# Fitting a nanobody to the protease HyCI

How can a binder cover a patch of valines and leucines while also satisfying the exposed backbone and charged side chains around it? That is the problem posed by this site on HyCI, the hydrogenase 3 maturation endopeptidase of a Thermoprotei archaeon. All structures and binding effects described here are computed, not measured.

Target sequence: MTSSARRDGERKLEELVARVSQRGGRVLILCIGNPLRGDDAFGYLVYRRLKEMGVSTVIYAGSTPENVMGLIARARPSLLIVVDALMGGRSGELVIASLPEVKSPLPLTTHSLPLDVLVRLAGLRPSQVVVLGAYASRLEFGAKPSDEIVGAAEEAALLLLRALSTCRA

Starting nanobody (VHH): QVQLVESGGGLVQAGDSLRLSCAASGRYSSVARLGWFRQAPGKERERVASIARLIDDTDYADSVKGRFTISRDNAKRTLYLQMNTLKPEDTAVYYCAARTFDFERYWGQGTQVTVSS

Numbering runs sequentially along each chain, not by an antibody scheme. Residues belong to the binder unless marked as the target's.

At the start, L54 and I55 in CDR2 lie against target L161, while F101 and F103 in CDR3 cover other nonpolar residues. R33, R99 and R105 hydrogen-bond to the backbone near the target's C-terminus. Each mutant is made from the best design so far, called the template, and compared with it.

## 1. D102L

Q: Which way does predicted binding move with D102L?

A: Downward. In CDR3, D102 only grazes target S56 and T57, whereas leucine settles against T57. New contacts appear elsewhere, including a salt bridge from D59 to target R168, but L54 leaves target M53. This polar edge may suit a carboxylate better than a hydrocarbon, though the contacts alone do not explain the decline. D102 stays.

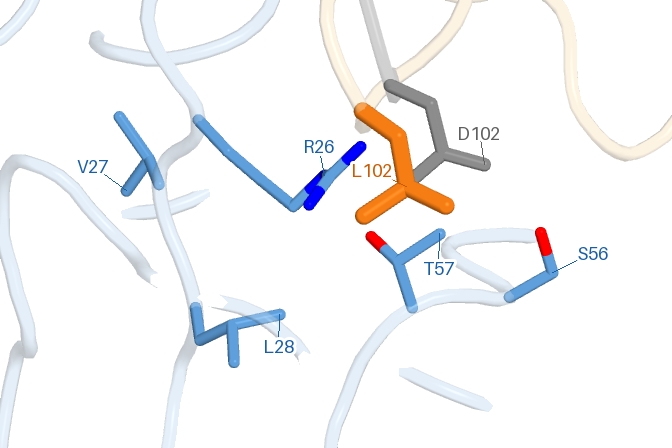
D102L near target R26, S56 and T57, with the old side chain in gray, the new one in orange and target residues in blue. These views use one predicted model apiece and draw its polar contacts as dashes; the discussion ignores those that don't recur across predictions.

## 2. A32R

Q: Is A32R predicted to be better, worse or a tie?

A: Worse. A32 in CDR1 sits lightly beside target L164 and S165. Arginine reaches further, hydrogen-bonding to target S21 and the backbone of target L164 and A169. Meanwhile, R99 loses its own bond to target L164 and its packing against target C167, suggesting that the two arginines compete for the site. The edit is dropped.

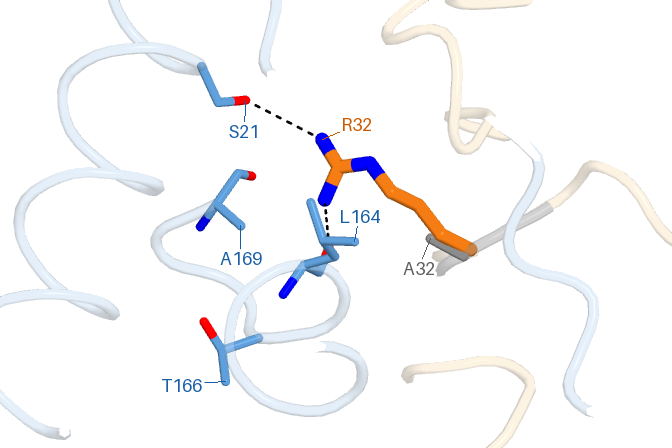
A32R beside target S21, L164, T166 and A169.

## 3. F101L

Q: How does the F101L mutant bind compared with the template?

A: Far more weakly, by prediction. The phenylalanine ring spans target G54, V55, L161 and L164, bridging a loop and a helix. With leucine, the binder cannot be placed reliably, so there are no new contacts to read. The patch probably needs the breadth of the ring, and F101 is retained.

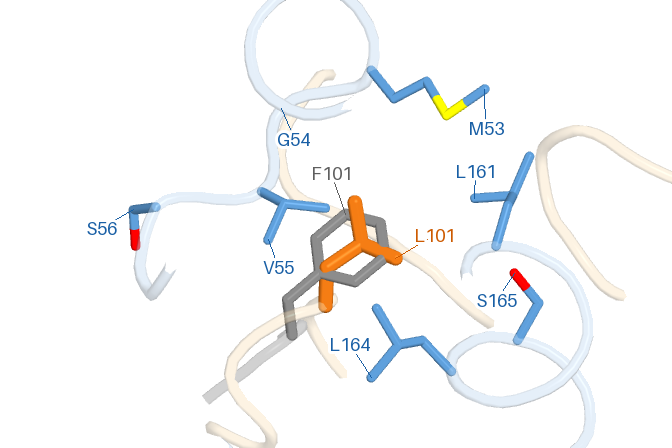
F101L among target G54, V55, L161 and L164.

## 4. F103Y

Q: Does the F103Y mutant hold onto the target as well as the template does?

A: No, it is predicted to hold on less well. F103 contacts target V20, S21, V27 and C167, but tyrosine keeps only S21. R105 also loses its hydrogen bond to the backbone of target A169. The added hydroxyl seems too bulky or too polar for this largely nonpolar spot, and the template is unchanged.

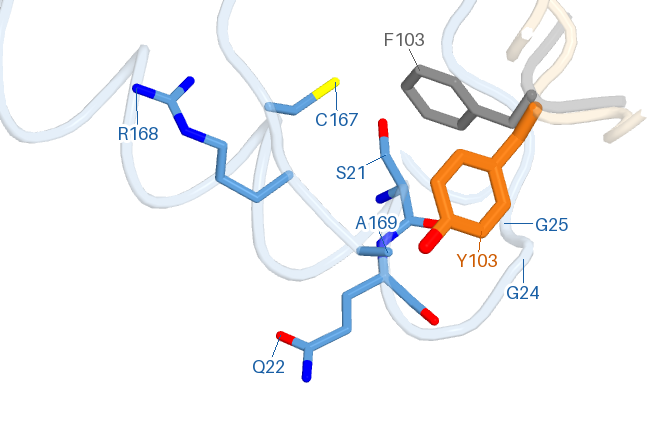
F103Y with target S21, G24, G25 and C167.

## 5. R99F

Q: Would R99F be worth keeping for binding purposes?

A: No, predicted binding declines sharply. From CDR3, R99 hydrogen-bonds to the backbone of target L164, C167 and R168, and rests against target C167 and A169. A phenyl ring cannot donate such bonds, which likely explains why the mutant has no dependable bound arrangement. R99 remains.

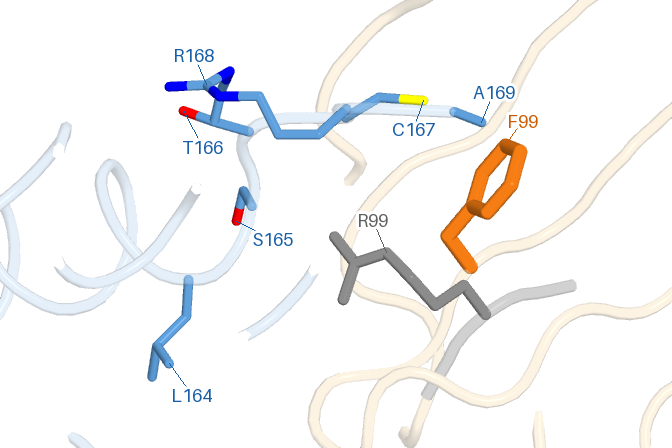
R99F alongside target residues L164 through A169.

## 6. A32K

Q: In which direction does A32K take binding?

A: Steeply downward in the prediction. Alanine makes only glancing contact with target L164 and S165, yet with lysine no convincing complex emerges. Since arginine also does worse here, the position appears to tolerate long, positive side chains poorly, perhaps because R99 works on the same stretch of target. A32 is kept.

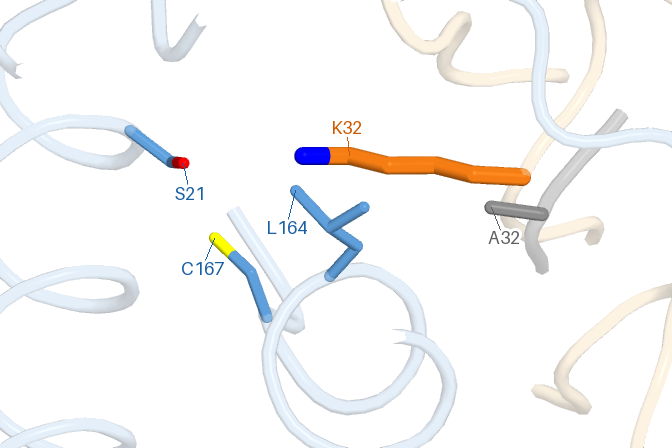
A32K near target S21, L164 and C167.

## 7. F103L

Q: Better, worse or tie: which describes F103L?

A: Better, as computed. Leucine keeps the ring's contacts with target V20, S21 and V27, and trades target C167 for V17. Nearby, D102 forms a salt bridge with target R26, and E104 leans against the same arginine. D59 pairs with target R168, while L54 loses target M53. The compact, branched side chain may fit better among the valines and let CDR3 settle closer. This mutant becomes the template.

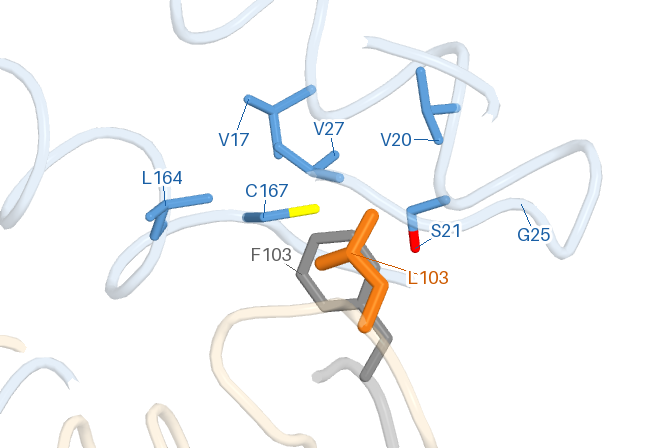
F103L among target V17, V20, S21, V27 and C167.

## 8. D102N

Q: How does binding by D102N compare with the template's?

A: It is predicted to be much weaker. D102 now has a salt bridge to target R26 and lies against target T57. Asparagine is similar in size but neutral, and the mutant's position on the target becomes uncertain. Together with the leucine result, this points to a need for the negative charge. The aspartate stays.

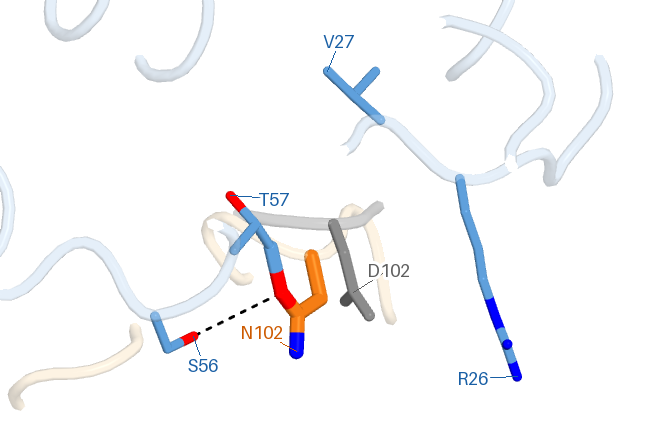
D102N beside target R26, V27, S56 and T57.

## 9. R105K

Q: With R105K, does the binder hold on as well as before?

A: Yes, and it is predicted to hold even better. In the current template, R105 of CDR3 hydrogen-bonds to target S21 and rests on target A169. Lysine merely brushes target S21, so the contacts do not account for the gain. R105K joins F103L in the template.

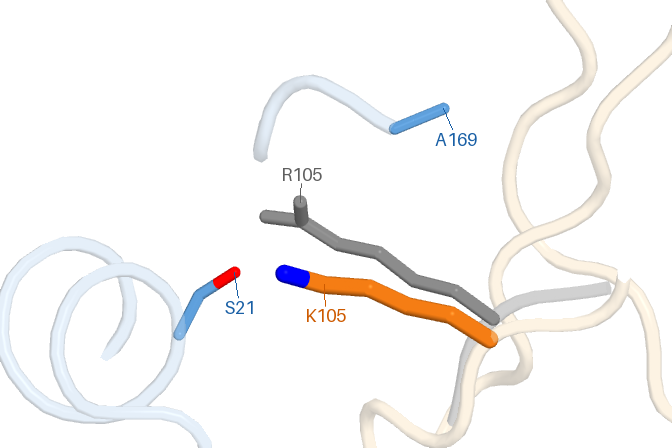
R105K with target S21 and A169.

## 10. S30G

Q: Does S30G merit a place in the template?

A: No, modelled binding falls a long way. S30 in CDR1 skims target S56, and glycine skims target G54. The losses lie elsewhere: L54 parts from target G54, I55 from target L161, and L103 from target V17. Glycine allows more backbone freedom, so a looser CDR1 may unsettle the other loops. Serine is retained.

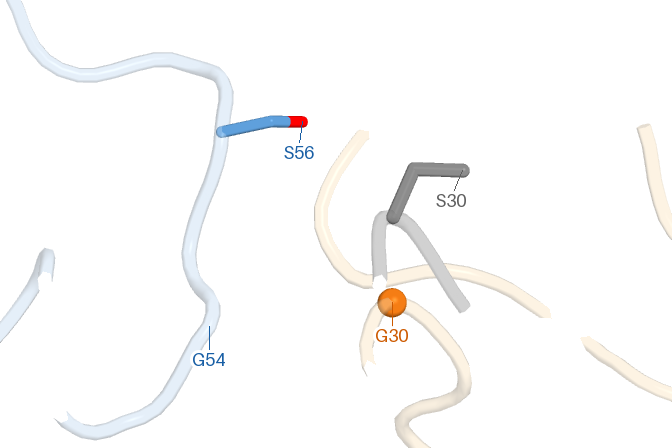
S30G near target G54 and S56.

## 11. R27H

Q: Where does predicted binding go with R27H?

A: Nowhere; it stays about flat. R27 in CDR1 has only marginal contact with target S56, and histidine has no lasting partner on the target. R33 loses its packing against target R168 at little apparent cost. Position 27 seems peripheral, and with nothing gained the template keeps arginine.

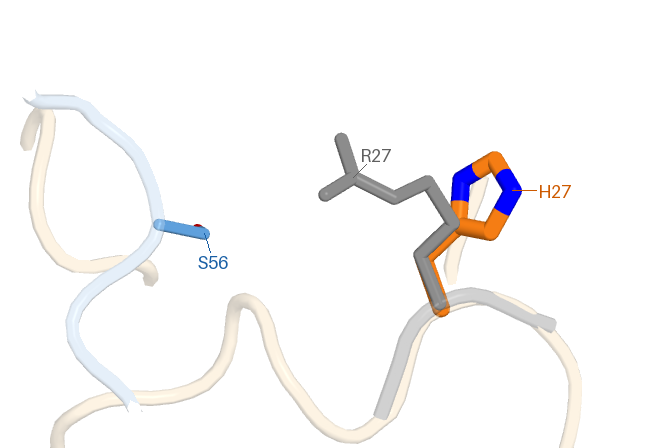
R27H near target S56.

## 12. D59N

Q: Does D59N rate as better, worse or a tie?

A: Far worse, according to the prediction. D59 in CDR2 lies against target R168 and forms a salt bridge with it. The neutral amide cannot supply that charge pairing, and no trustworthy binding position is found. Loss of the charge is the likely cause, and D59 stays.

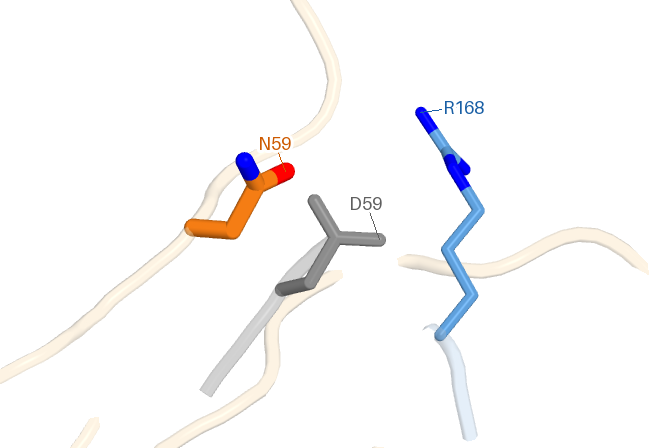
D59N beside target R168.

## 13. L103S

Q: Next to the template, how tightly does L103S bind?

A: Its expected binding is far weaker. Leucine nestles among target V17, V20, S21 and V27. Serine instead touches target G24 and hydrogen-bonds to the backbone of target G25, while E104 loses its packing and salt bridge with target R26. A small polar group apparently cannot make up for leaving the valines uncovered. L103 remains.

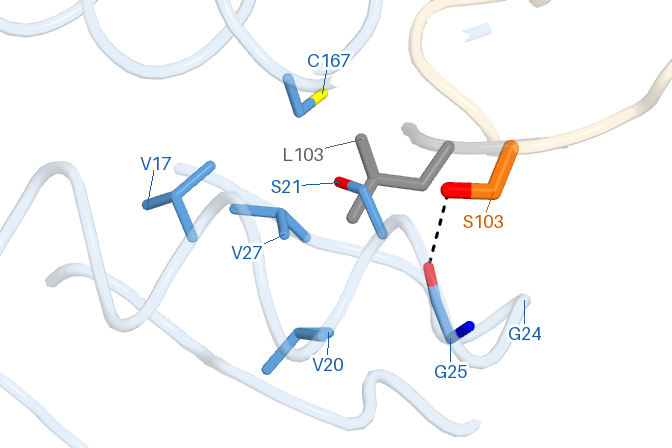
L103S with target V17, V20, G24, G25 and V27.

## 14. S29P

Q: Does the S29P mutant grip the target as well as the template?

A: Yes, and its predicted grip is better. Serine and proline alike only graze target G54 and S56. Elsewhere, R33 shifts its packing from target R168 to target T166 and C167, and D59 gains target C167 but loses its salt bridge to target R168. Proline restricts the backbone and may hold CDR1 in a useful shape. The edit is carried forward.

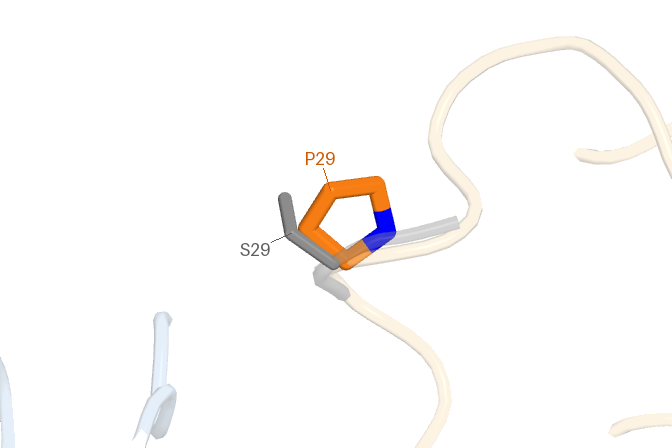
S29P, with no target residue close enough to be drawn.

## 15. F101L

Q: Would F101L be worth adopting on the S29P/F103L/R105K template?

A: No, computed binding drops heavily. F101 covers target V55, L161 and L164, whereas leucine gives up target L161 for G54 and the binder shifts. D102 gains hydrogen bonds to target S56, but R53 and L54 lose target G54, and R33 loses target T166. A large decline in both backgrounds suggests that leucine cannot fill the ring's place. F101 is kept.

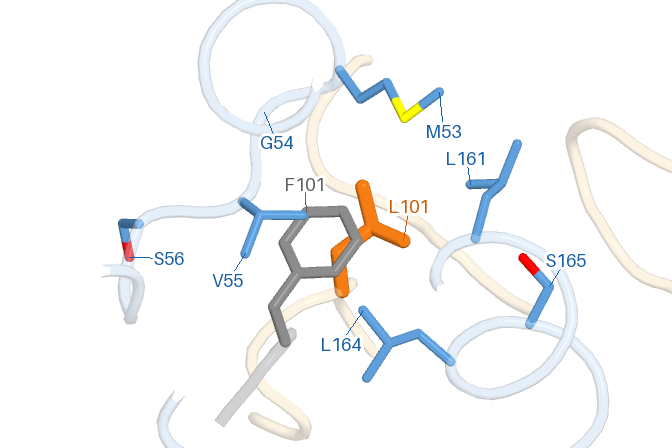
F101L beside target G54, V55, S56, L161 and L164.

## What this target wants

The best design is S29P/F103L/R105K, predicted to bind far better than the starting nanobody and with a confidently modelled interface.

Final sequence: QVQLVESGGGLVQAGDSLRLSCAASGRYPSVARLGWFRQAPGKERERVASIARLIDDTDYADSVKGRFTISRDNAKRTLYLQMNTLKPEDTAVYYCAARTFDLEKYWGQGTQVTVSS

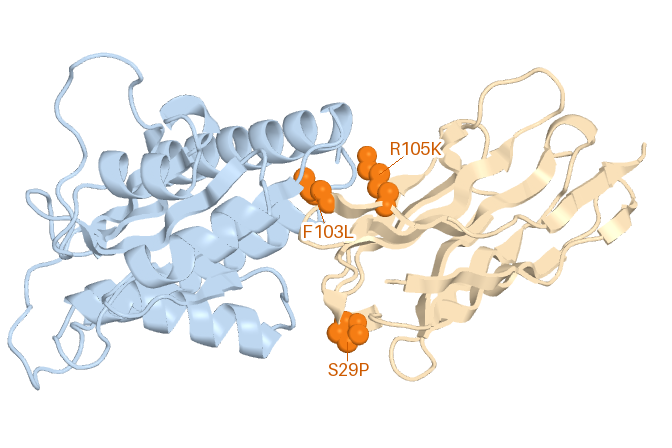
The whole final complex, with the target in pale blue, the binder in pale orange and the side chains changed by S29P/F103L/R105K as orange spheres.

The predictions favor nonpolar side chains matched to each patch by shape. Position 101 prefers phenylalanine against target V55, L161 and L164, while position 103 prefers leucine among target V17, V20 and V27. L54 and I55 add cover over target L161, although neither is varied here.

Around this core, they favor hydrogen-bond donors facing backbone and acids near arginines. R99 bonds to the backbone of target L164, T166 and A169, with R33 and R53 reaching that of target S165 and G54, respectively. D102 and E104 pair with target R26, and in the final complex K105 hydrogen-bonds to target S21. Aspartate is preferred to asparagine at 59, although its salt bridge is absent from the final design.

In CDR1, the predictions favor proline at 29 and a small residue at 32. They argue against glycine at 30, long positive side chains at 32, neutralizing D59 or D102, trading R99 for phenylalanine, shrinking F101 to leucine, and placing an aromatic or small polar side chain at 103.